Interviewer: What is the target?

Designer: An Asp/Glu/hydantoin racemase from Proteiniclasticum, possibly just one domain of it. The site spans helices and neighbouring loops, offering basic side chains, aromatic rings and nonpolar patches.

Interviewer: The target's sequence is: MIAVIAGTPTDTQMGVDLLKKYGRTSRGYFVSKTPMEQSLLQVVYPEKLENLVRQVMTEAKTQGAEVLYVYCNSLAAAVDLKKLAEELSLPLITPLMVYEKMGARYQALGVIAANNQSTHGIERAIQTENPAVHVIGTGMLKLVNAVEERLKPEEILSRYQVEALLGFYQNAGCEAVILGCTHFSYFYDALCKCSPLPVIDPGYEMMRMLP

The starting binder, an antibody Fv, is: VH: QVQLQESGPGLVAPSQSLSITCTVSGFSLSLYDVNWVRQPPGKGLEWLGMIDHGGFTRYNSALKSRLSISKDNSKSQVFLKMNSLHTDDTARYYCARVENDFPAYWGQGTTVTVSS VL: DIVLTQSPASLSASVGETVTITCRASGNIKKYFAWYQQKQGKSPQLLVYYASNLADGVPSRFSGSGSGTQYSLKINSLQPDDFGSYYCQHNFGLPTFGGGTKLEIK

How do they meet?

Designer: Numbering runs sequentially along each chain. I label binder residues heavy or light; the others are the target's. Heavy Phe56 lies against Cys192, Ser195, Leu197, Pro198 and Val199, and heavy His53 hydrogen-bonds to Tyr188 and Arg208. Heavy Asp33 and Asp101 form salt bridges, while the light chain gathers around Ala104. All structures and binding effects here are computed estimates that only experiments could confirm.

Interviewer: What happens in the first step, heavy D101L with light Y32Q?

Designer: It comes out far behind in the prediction, with no reliable pose. Heavy Asp101, in CDR-H3, forms salt bridges with Lys101 and Arg105, which leucine cannot do. Light Tyr32, in CDR-L1, rests against Lys101 and Ala104, and glutamine lacks its broad ring. Either loss could be responsible.

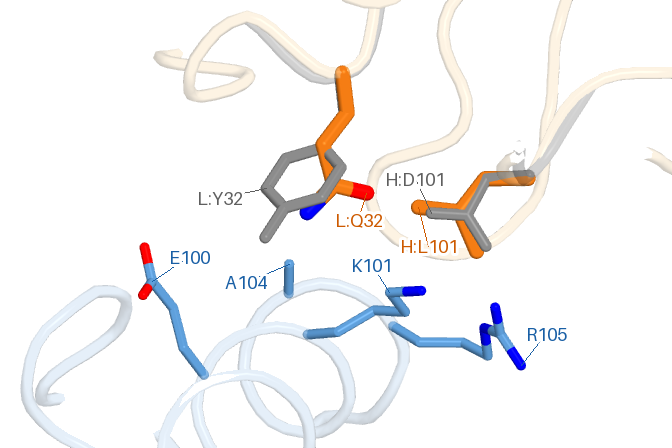
Light Y32Q and heavy D101L are overlaid on the earlier pose, with old side chains gray, new ones orange, and target Glu100, Lys101, Ala104 and Arg105 blue. These views use one predicted model apiece and draw its polar contacts as dashes; a bond that most other predictions lack is treated as absent in the text.

Interviewer: And heavy S30F with heavy D33R, both in CDR-H1?

Designer: They are expected to hurt badly, and the binder's placement becomes uncertain. Heavy Ser30 only grazes Tyr22, while heavy Asp33 pairs with Arg208. Setting arginine opposite arginine plausibly causes repulsion, though the bulky phenylalanine may contribute.

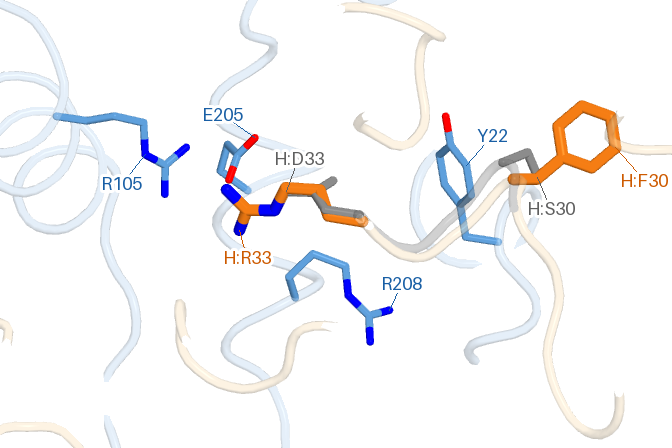
Heavy D33R and S30F appear with target Tyr22, Arg105, Glu205 and Arg208.

Interviewer: What about heavy V98L with light F92Y?

Designer: That pair also falls far behind, without a dependable model of the complex. Heavy Val98, in CDR-H3, has no lasting target contact; light Phe92, in CDR-L3, sits against Ala104 and Asn130. The added hydroxyl might fit poorly, or leucine might disturb its own loop.

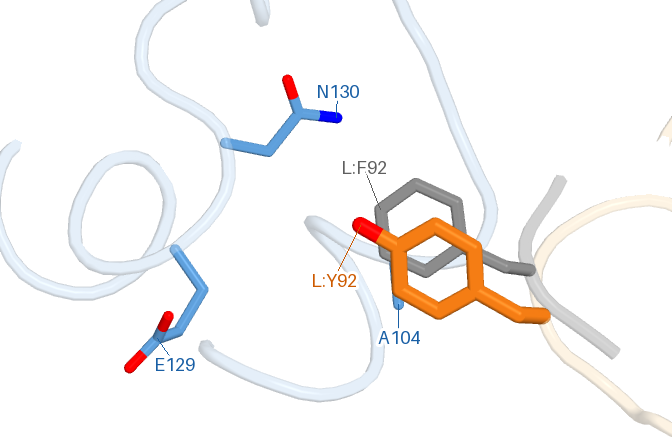
Light F92Y is shown beside target Ala104, Glu129 and Asn130.

Interviewer: How does light K30Q fare alone?

Designer: It is expected to hurt greatly, and no trustworthy pose emerges. Light Lys30, in CDR-L1, merely brushes Glu129. Removing a positive charge near that acid could matter, but so faint a contact hardly explains the size of the effect.

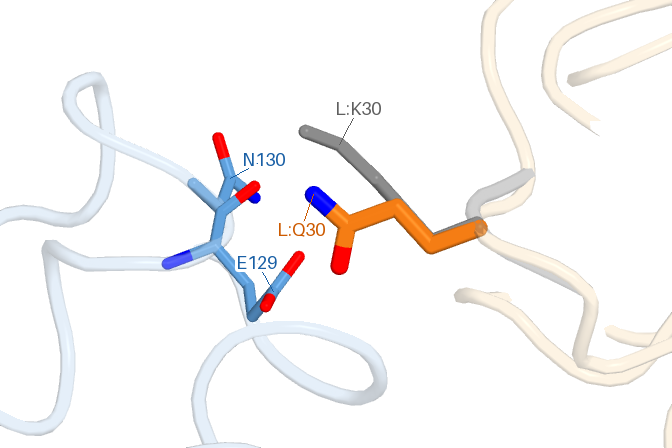
Light K30Q is overlaid on the earlier pose near target Glu129 and Asn130.

Interviewer: What do heavy L31I and heavy F102W do?

Designer: They come out far ahead in the prediction, replacing the starting design as the incumbent. Heavy Ile31, in CDR-H1, keeps leucine's contact with Tyr22 and adds a backbone hydrogen bond to Tyr204. Heavy position 102, in CDR-H3, has no steady target contact with either ring, so any effect there is probably indirect. Light Tyr32 also reaches Glu129, while heavy His53 stops packing against Arg208. Neither replacement can take sole credit.

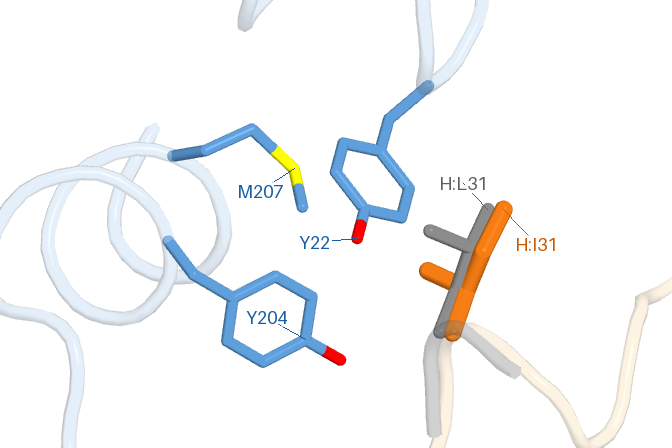
Heavy L31I is drawn with target Tyr22, Tyr204 and Met207.

Interviewer: What if heavy I31M follows?

Designer: It comes out level, so isoleucine stays. Methionine preserves both the Tyr22 contact and the hydrogen bond to Tyr204. That bond uses the binder's backbone, which may be why either nonpolar side chain serves.

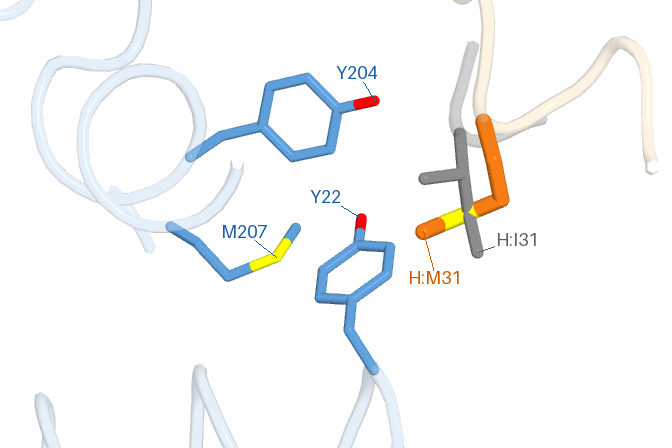
Heavy I31M appears among target Tyr22, Tyr204 and Met207.

Interviewer: And the replacement heavy V98D?

Designer: It is expected to help, and joins the incumbent. Where valine made no steady contact, heavy Asp98 lightly touches Arg208. Heavy Tyr32 now leans on that arginine and heavy His53 hydrogen-bonds to Tyr204, although heavy Asp33 loses its salt bridge. I infer that a nearby acid suits Arg208 and lets the surrounding residues settle more favorably.

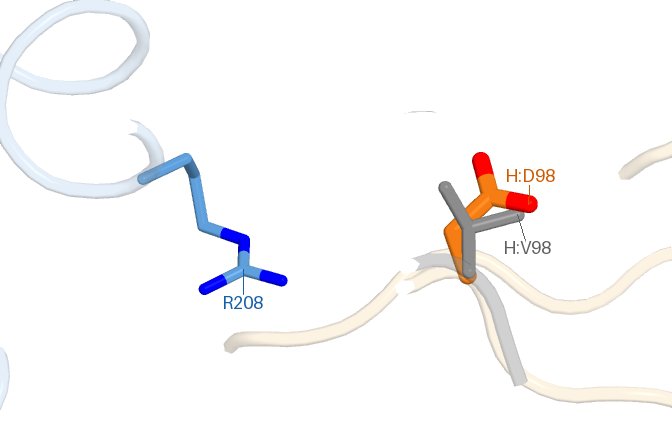
Heavy V98D is shown with target Arg208.

Interviewer: How about heavy F56Y with heavy D98L?

Designer: The prediction puts this step far behind. In CDR-H2, heavy Tyr56 hydrogen-bonds to the backbone of Cys192 and Leu197, but phenylalanine's broad packing shrinks to Leu197 and Pro198. Heavy Leu98 drifts out of contact, and the previous step's gains vanish as the heavy Asp33 salt bridge returns. The new hydrogen bonds apparently cannot offset these combined losses.

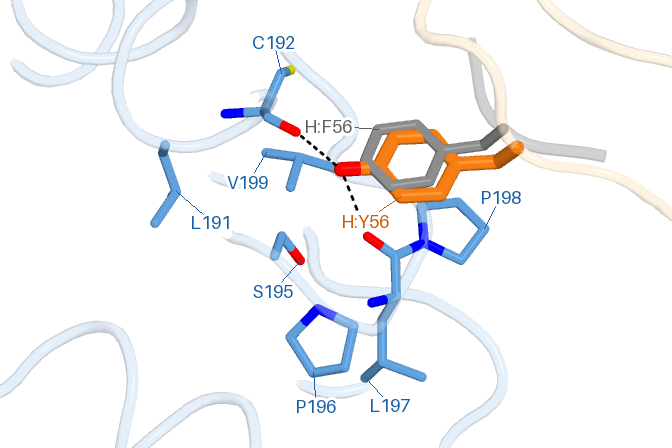
Heavy F56Y is drawn with target residues including Cys192, Ser195, Leu197, Pro198 and Val199.

Interviewer: What comes of heavy I31F with heavy E99D?

Designer: They are expected to hurt. Heavy Phe31 lies against Tyr204, Met207 and Arg208, giving up Tyr22 and the backbone hydrogen bond. In CDR-H3, the shorter heavy Asp99 loses glutamate's slight touch on Arg208. Heavy Asp33 regains its salt bridge, but heavy Tyr32 leaves Arg208, and heavy Phe56 leaves Cys192 and Val199. The larger ring may shift the binder, though its effect is not isolated.

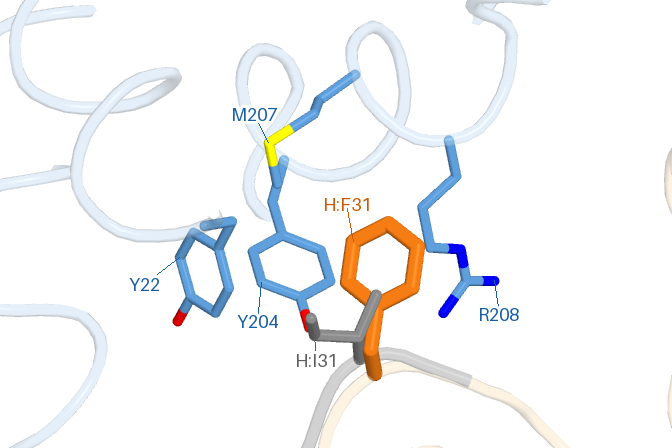
Heavy I31F appears with target Tyr22, Tyr204, Met207 and Arg208.

Interviewer: And heavy I31P with light G93N?

Designer: That combination comes out behind the incumbent. Heavy Pro31 only skims Tyr204 and Arg208, losing Tyr22 and the hydrogen bond; proline constrains the backbone and has no amide hydrogen. Light Asn93, in CDR-L3, retains glycine's backbone bond with Ala104 and adds contact with Gln107. Again the heavy Asp33 salt bridge returns, while heavy Tyr32 loses Arg208 and heavy His53 its bond to Tyr204. I suspect the proline, but cannot separate the two.

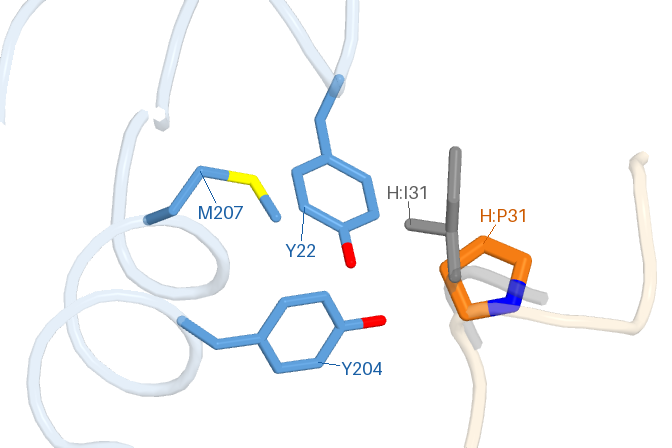
Heavy I31P is shown beside target Tyr22, Tyr204 and Met207.

Interviewer: Where do heavy D33E and heavy G54P land?

Designer: Ahead in the prediction, so both enter the incumbent. Heavy Gly54, in CDR-H2, only grazes Tyr188 and Cys192, whereas proline settles against Cys192 and may stiffen the loop. Heavy Glu33 has no steady contact, losing aspartate's faint touch on Tyr204. Proline offers the more visible explanation, though the replacements arrive together.

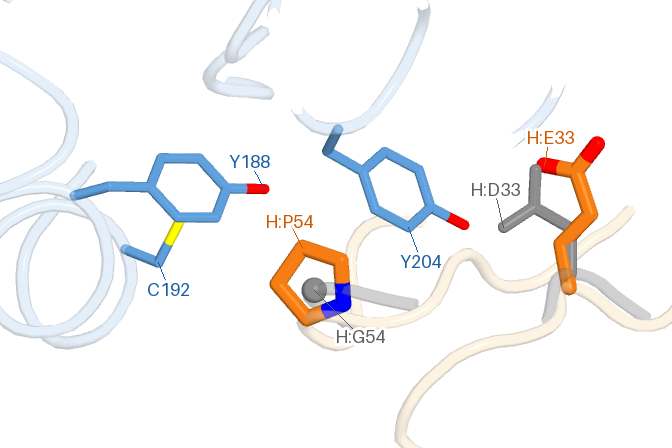
Heavy G54P and D33E are drawn with target Tyr188, Cys192 and Tyr204.

Interviewer: What does heavy D101E do?

Designer: It is expected to hurt. The longer acid keeps the Lys101 salt bridge and reaches Arg208 and Met209, but also approaches the negative Glu205. New salt bridges join heavy Glu33 to Arg208 and light Lys30 to Glu100, and heavy Asn100 bonds to Leu210's backbone. Yet heavy Tyr32 loses Arg208, heavy Phe56 loses Ser195, and light Tyr32 loses Ala104. Repulsion and poorer packing seem to outweigh the additions.

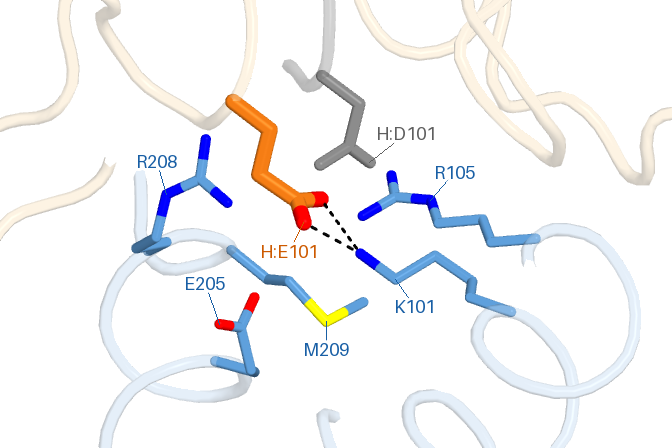
Heavy D101E appears with target Lys101, Arg105, Glu205, Arg208 and Met209.

Interviewer: What about heavy F56L with heavy D98E?

Designer: They come out far behind, leaving the pose unresolved. Leucine may be too small for the patch that heavy Phe56 covers, and glutamate too long for heavy Asp98's place near Arg208. Keeping nonpolar character and charge is apparently not enough.

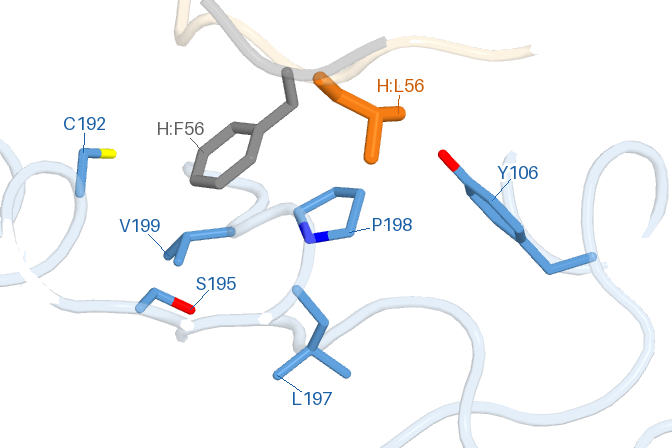
Heavy F56L is overlaid on the earlier pose near target Tyr106, Cys192, Ser195, Leu197, Pro198 and Val199.

Interviewer: And heavy P54L with light G93L?

Designer: They are expected to hurt severely. Heavy Leu54 still meets Cys192, and light Leu93 keeps the Ala104 backbone bond while adding Arg105, Tyr106 and Gln107. However, heavy Phe56 slips toward Pro196 and away from Cys192, Ser195 and Val199. Either added bulk or lost rigidity could be displacing that ring.

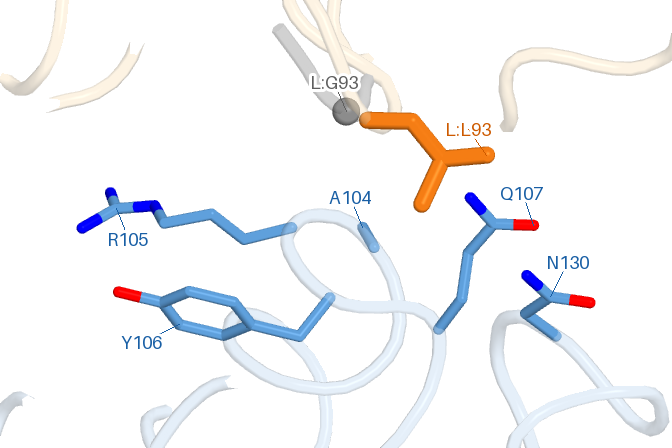
Light G93L is shown with target Ala104, Arg105, Tyr106, Gln107 and Asn130.

Interviewer: Which design is best overall?

Designer: The one carrying heavy L31I, D33E, G54P, V98D and F102W, with the light chain unchanged. It comes out far ahead of the start, with a confidently predicted interface. Its sequence is: VH: QVQLQESGPGLVAPSQSLSITCTVSGFSLSIYEVNWVRQPPGKGLEWLGMIDHPGFTRYNSALKSRLSISKDNSKSQVFLKMNSLHTDDTARYYCARDENDWPAYWGQGTTVTVSS VL: DIVLTQSPASLSASVGETVTITCRASGNIKKYFAWYQQKQGKSPQLLVYYASNLADGVPSRFSGSGSGTQYSLKINSLQPDDFGSYYCQHNFGLPTFGGGTKLEIK

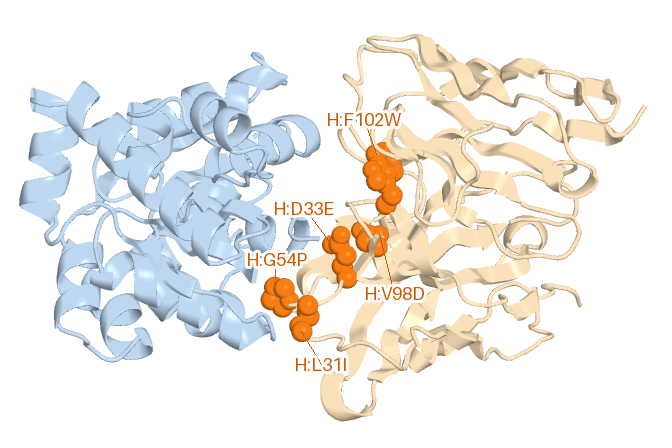
The whole final complex shows the target in pale blue, the binder in pale orange, and side chains that differ from the start as orange spheres.

Interviewer: So what does this target want from a binder?

Designer: The predictions favor phenylalanine at heavy 56, spread across Cys192 and the Ser195 to Val199 loop, with proline at heavy 54 and heavy His53 against Tyr188 and Tyr204. Heavy 31 suits isoleucine or methionine, touching Tyr22 while its backbone bonds to Tyr204. Aspartate is preferred at heavy 101, facing Lys101, and at heavy 98, near where heavy Tyr32 meets Arg208. On the light chain, they favor keeping Lys30, along with Tyr32, Phe92 and Gly93 around Ala104.

They disfavor lengthening heavy Asp101 or swapping light Lys30 for glutamine. With less certainty, since those replacements come in pairs, they also disfavor arginine at heavy 33, phenylalanine or proline at heavy 31, and bulk at light 93. Above all, they argue against trading the fit of the aromatic rings for extra salt bridges or hydrogen bonds.